How does a small protein grip a long, greasy stretch of helix with charged and polar groups scattered along it? Nonpolar side chains need a snug fit, and any charge that gets buried needs a partner. That is the problem posed by MobC, a plasmid mobilization relaxosome protein from Echinicola.

The target sequence: MSNQKKATLKQVESRISMDRYKKLLELLSRSQNATMSSLIRDILSGKEIVCRAHDETFDLLLDRMHAVQMEIHAIGVNINQVTRHFNSLNDPLRKKALVKKLEAQLTKTGSKVDILEKMIKQHFPRW

The starting binder, a 65-residue minibinder with two helices: MDEREEREERKFERLAKLFKDILKFWKKYIDFVPDFFEDDPEFQEFLAPLRFKFKKKIPSFPKRR

All structures and outcomes here are model-based predictions, untested by experiment. Replacements are always in the binder, and the residues they touch belong to the target. Each variant is built on the current lead and compared with it, beginning with the starting binder.

Problem: K11 forms a salt bridge with target D55 and rests on F58, while Y29 lies against G76. What happens to predicted binding with K to R at position 11 and Y to D at position 29?

Solution: It gets much weaker, and no reliable bound structure emerges. Arginine keeps the charge, whereas aspartate brings a new one to the interface. That may be costly, but we cannot separate the two replacements.

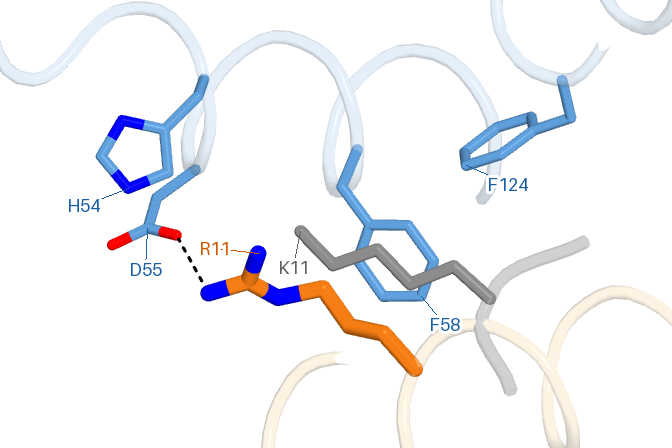
K to R at position 11 near target D55 and F58, with the old side chain gray, the new one orange and target residues blue. Throughout, dashed lines are the polar contacts of just the one model drawn; a bond that most other predictions lack is treated as absent in the text.

Problem: F12 sits against target F124 and W127. True or false: with F to L at position 12, the binder is predicted to bind less well.

Solution: True, by a wide margin, with no dependable placement on the target. In this particular background, the binder may rely on the ring to cover that aromatic pair.

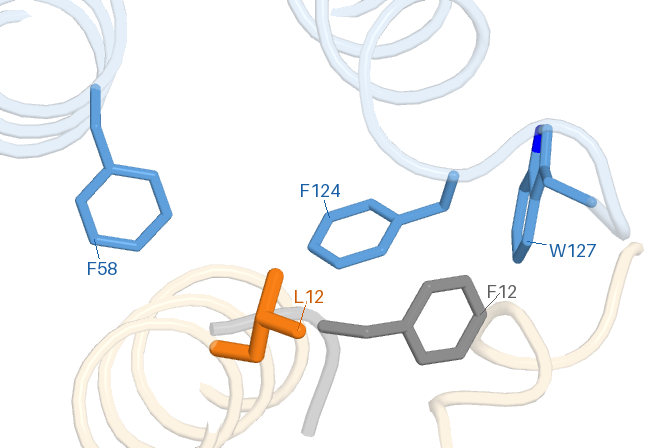
F to L at position 12, with target F58, F124 and W127.

Problem: E8 grazes target H123 and F124, F12 meets F124 and W127, A16 meets W127, and L47 brushes L106. Going by predicted binding, would we regret ordering E to K at position 8, F to Y at position 12, A to P at position 16 and L to M at position 47?

Solution: Probably; computed binding is far worse and the complex is uncertain. Proline interrupts helical hydrogen bonding, making it a suspect within the first helix, though it is not tested alone.

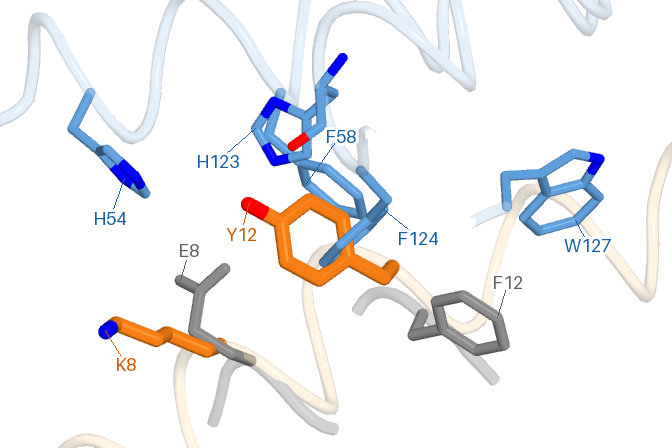
E to K at position 8 and F to Y at position 12, near target H123, F124 and W127.

Problem: K11 pairs with target D55, and F12 touches F124 and W127. With K to M at position 11 and F to V at position 12, is the variant predicted to hold on more tightly?

Solution: Seemingly not; its modelled grip loosens greatly, leaving no trustworthy structure. Methionine cannot form the salt bridge and valine has less reach than phenylalanine, so either could be responsible.

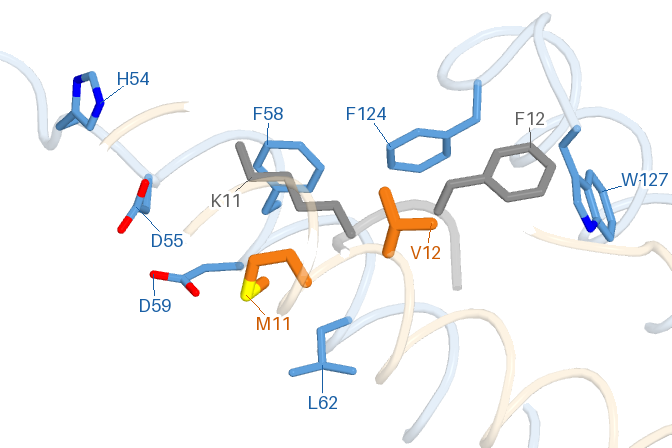
K to M at position 11 and F to V at position 12, near target D55, F58, F124 and W127.

Problem: W26 leans on target I72, L106 and T109, and Y29 on G76. With W to A at position 26 and Y to N at position 29, is the binder expected to become less sticky?

Solution: Yes, far less sticky in the prediction, which settles on no clear complex. Removing both rings at once may strip too much from this version of the helix, but that convicts neither replacement individually.

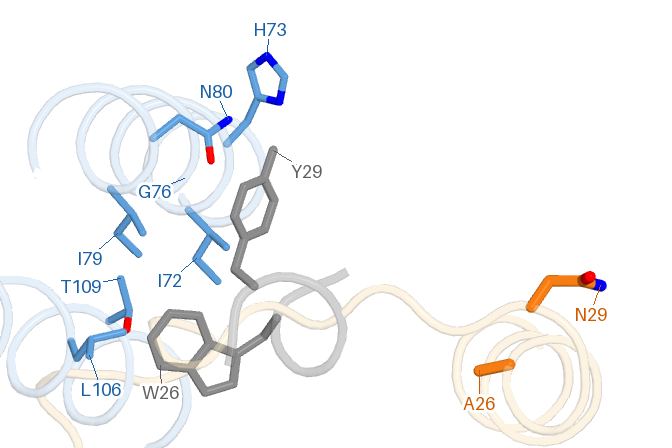
W to A at position 26 and Y to N at position 29, near target I72, G76, L106 and T109.

Problem: L50, in the second helix, touches target L106. What happens to computed binding with L to E at position 50?

Solution: It weakens drastically, and the binder cannot be placed with confidence. A carboxylate facing leucine would give up water and gain no partner, which is the likely cost.

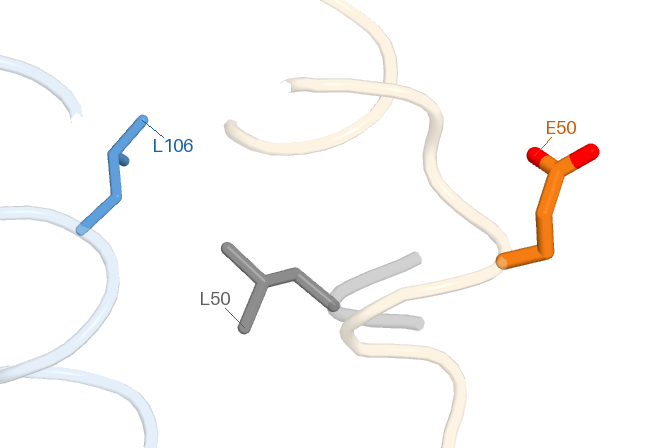
L to E at position 50, with target L106.

Problem: F12 contacts target F124 and W127, and L23 just reaches V113. True or false: F to L at position 12 with L to I at position 23 lowers predicted binding.

Solution: True, and severely, again without a credible complex. The replacement at 12 does this alone in the same background, so isoleucine apparently offers no rescue.

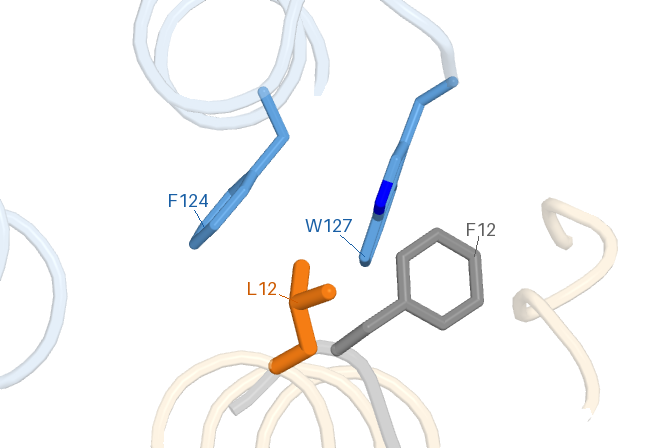
F to L at position 12, with target F124 and W127.

Problem: R14 touches target L62; F19 spans M65, V113, L116, E117, I120 and W127; F25 meets I72 and H73; and F37 meets F86, V99 and L102. Would the prediction make us regret R to H at position 14, F to L at position 19, F to Y at position 25 and F to L at position 37?

Solution: Not really; computed binding is about unchanged, and the current lead stays. H14 keeps target L62, L19 only skims M65, I120 and W127, Y25 moves to Q69, and L37 keeps V99. Binder F36 picks up target F86, perhaps compensating, but the contacts do not fully explain this tolerance.

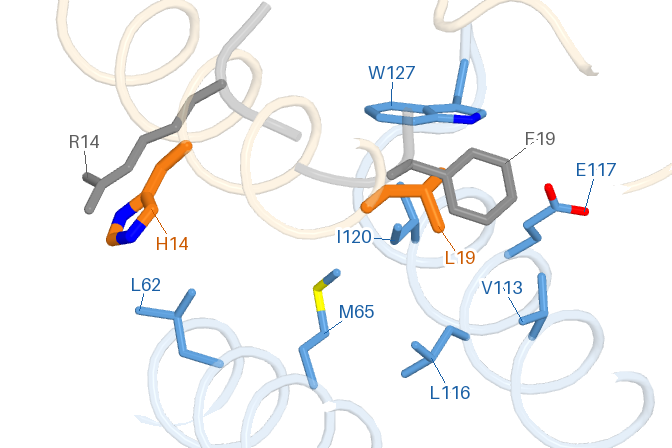
R to H at position 14 and F to L at position 19, near target L62, M65, I120 and W127.

Problem: F61, in the binder's tail, has no lasting target contact. Does F to Y at position 61 give a tighter predicted hold?

Solution: Seemingly not; the modelled grip stays similar, and the replacement is set aside. Y61 finds no steady partner either, so its hydroxyl probably adds little here.

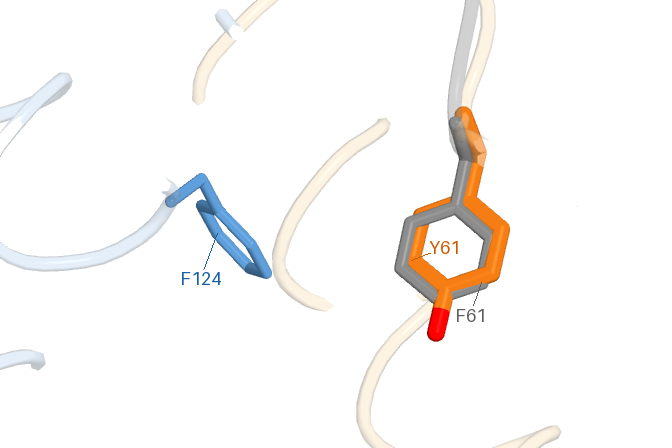
F to Y at position 61, with target F124.

Problem: W26 lies against target I72, L106 and T109. With W to A at position 26 alone, is the binder predicted to become less sticky?

Solution: No, it is predicted to be stickier, and this becomes the current lead. A26 only brushes target I72 and T109, but binder E8 now reaches target F124, K53 reaches V113 and F54 reaches G110. Tryptophan may have been propping the surfaces apart. The earlier loss with A26 therefore seems to depend on its pairing with N29.

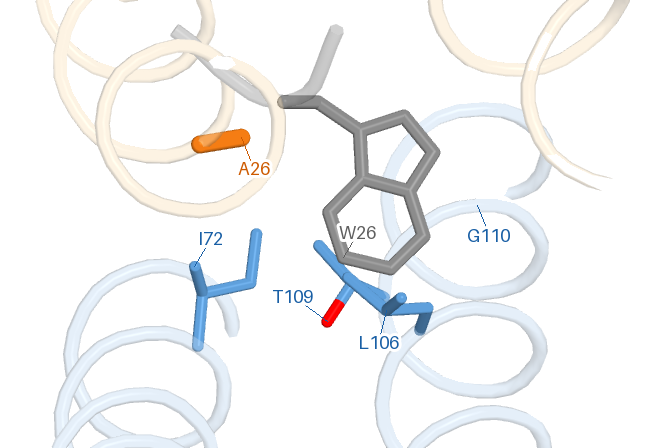
W to A at position 26, with target I72, L106, T109 and G110.

Problem: V33 touches target L102, and F61 has no steady partner. What happens to predicted binding with V to L at position 33 and F to Y at position 61?

Solution: It improves, and both replacements join the current lead. L33 keeps target L102, Y61 stays unengaged, and binder F36 loses target T83. Leucine favors helices more than valine and may fit this greasy patch better, but it is never tested alone.

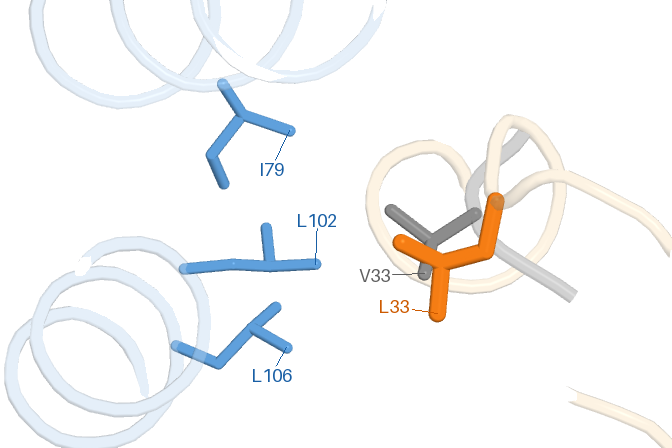
V to L at position 33, with target I79, L102 and L106.

Problem: R64, near the binder's end, makes no consistent target contact. True or false: R to F at position 64 weakens predicted binding.

Solution: True; the model has it binding less well. F64 is also unengaged, yet distant contacts shuffle: binder L33 trades target L102 for L106, and binder F37 loses V99. Nothing local explains the decline.

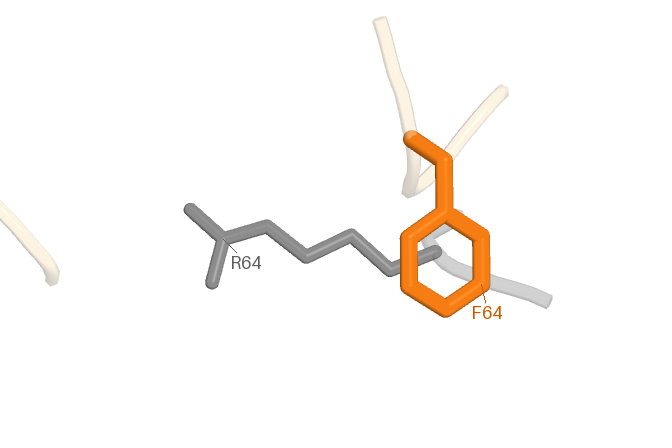
R to F at position 64, with no target residue near enough to draw.

Problem: F12 touches target F124 and W127, and L15 touches F58, L61, L62 and F124. Y29 hydrogen-bonds to the backbone of I72 and G76 and also contacts I75, I79 and T109, while K57 has no steady partner. On predicted binding, would we regret F to L at position 12, L to V at position 15, Y to N at position 29 and K to L at position 57?

Solution: No, computed binding improves, and the current lead takes all four. L12 keeps both aromatic partners, and V15 meets target F58, M65, I120, F124 and W127. N29 retains the backbone bond to I72 and touches G76, while L57 rests on E117. Binder F32 also gains target I79 and T83. Smaller side chains may let the first helix settle as a whole, though no single replacement earns the credit. L12 and N29 both appear in earlier weak predictions, so their neighbors evidently matter.

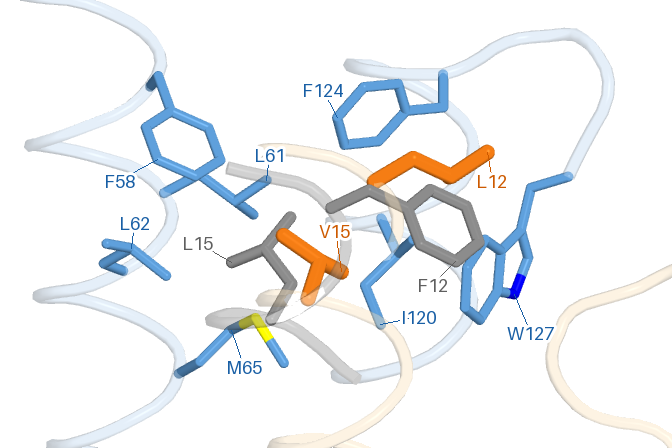
F to L at position 12 and L to V at position 15, near target F58, M65, I120, F124 and W127.

Problem: R14 now only skims target F58 and L62. With R to L at position 14, is the variant expected to hold on more tightly?

Solution: Seemingly not; its predicted grip is similar, and R14 stays. L14 sits more fully against both residues, but this is probably a rim position where extra packing buys little.

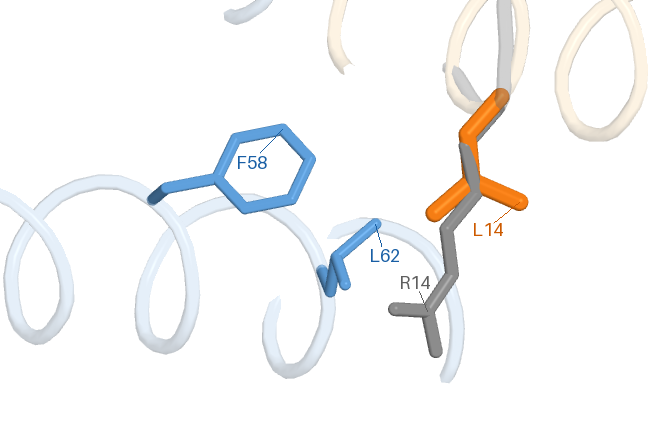
R to L at position 14, with target F58 and L62.

Problem: L50 now contacts target L106 and T109. With L to E at position 50 in this background, is the binder predicted to become less sticky?

Solution: Yes, far less so in the model. E50 has no steady contact, binder L47 loses target L106, and binder K53 loses V113 and its salt bridge with D114. The charge seems to loosen that stretch of the second helix.

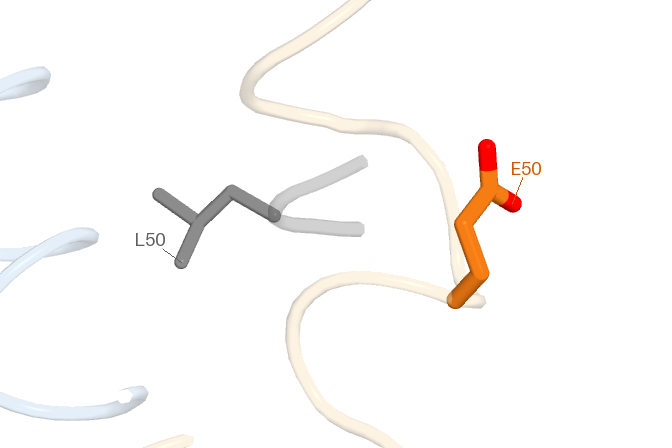
L to E at position 50, with no target residue within drawing range.

Problem: Neither S60 nor R64 consistently touches the target. What happens to computed binding with S to K at position 60 and R to F at position 64?

Solution: Nothing really; it is predicted to be roughly unchanged, and neither is kept. K60 stays free and F64 grazes target W127, probably too lightly to matter.

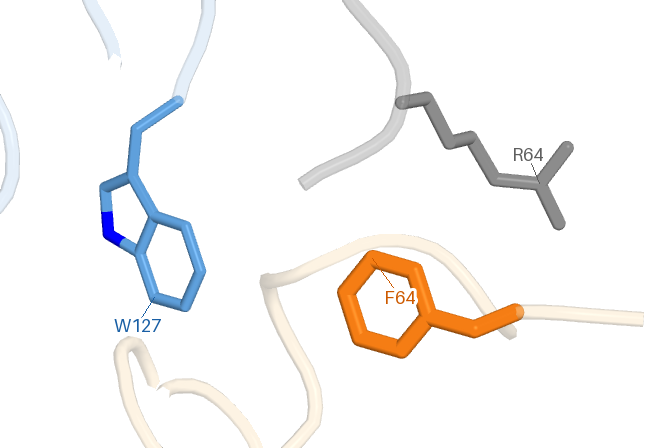
R to F at position 64, with target W127.

Problem: L12 touches target F124 and W127; F19 touches L116, E117, I120 and W127; F43 touches L102, E103 and L106; and F46 touches E103 and L106. True or false: predicted binding falls with L to Y at position 12, F to Y at position 19, F to W at position 43 and F to Y at position 46.

Solution: True, it falls steeply in the model, and the binder shifts. Y12 and Y19 keep their partners, with Y19 adding a hydrogen bond to target E117. But W43 moves to F86, K95, K96 and V99, and Y46 merely brushes V99. Leaving the patch around target L106 may outweigh the new bond, although the blame cannot be divided.

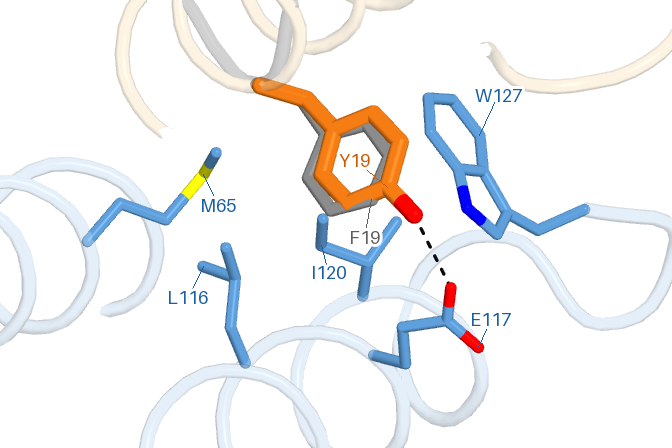
F to Y at position 19, with target L116, E117, I120 and W127.

Problem: R64 still has no steady partner. Judging by predicted binding, would we regret R to F at position 64 alone in the current lead?

Solution: Not really; computed binding is about the same, and R64 stays. F64 settles against target R126 with no evident benefit, perhaps because the tail is mobile.

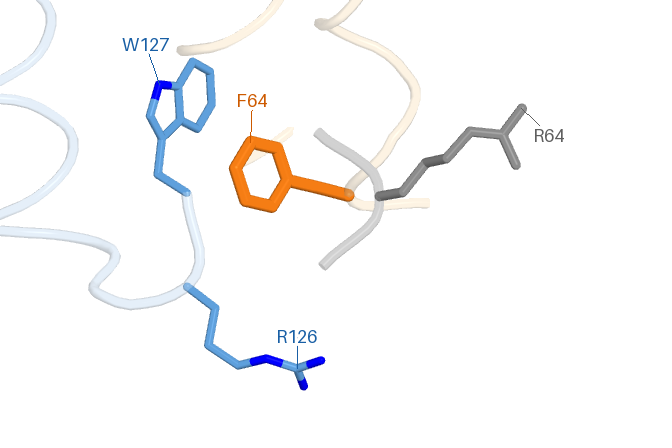
R to F at position 64, with target R126 and W127.

The current lead is thus the best design overall, predicted with a confident interface and far better binding than the start. It carries L12, V15, A26, N29, L33, L57 and Y61.

Its sequence: MDEREEREERKLERVAKLFKDILKFAKKNIDFLPDFFEDDPEFQEFLAPLRFKFKKLIPSYPKRR

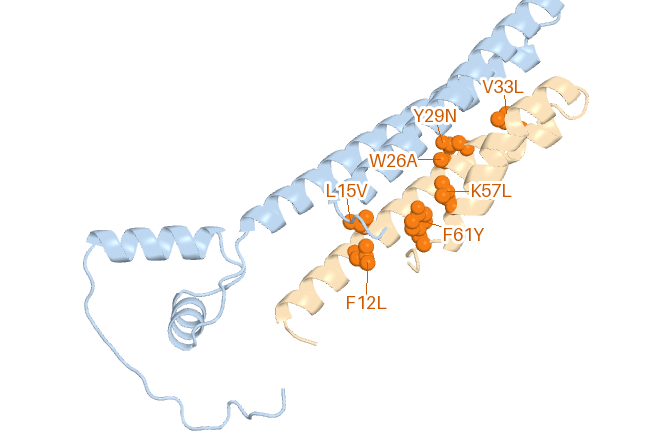
The final complex, with the target pale blue, the binder pale orange and side chains that differ from the start as orange spheres.

What, then, does this target want? The predictions favor a long, mostly nonpolar face with side chains of well-matched size. Binder L12, V15, A16 and F19 gather around target W127, with F58, I120 and F124 alongside, and Y61 hydrogen-bonds to W127 in the final model. Position 26 favors alanine over tryptophan opposite target I72, and N29 bonds to that residue's backbone. Binder F32, L33, F36 and F37 cover the stretch around target I79, T83, F86 and L102, while F43, F46, L47 and L50 converge on target L106. Binder lysines 11 and 53 answer target D55 and D114.

Above all, the predictions argue against an acid at position 50. With less certainty, since these replacements come in groups, they discourage proline in the first helix, aspartate at 29, losing K11 and enlarging the rings at 43 and 46. Added grease at 14 or 64 brings no predicted gain, and smaller side chains at 12 and 29 are favored only in the right company.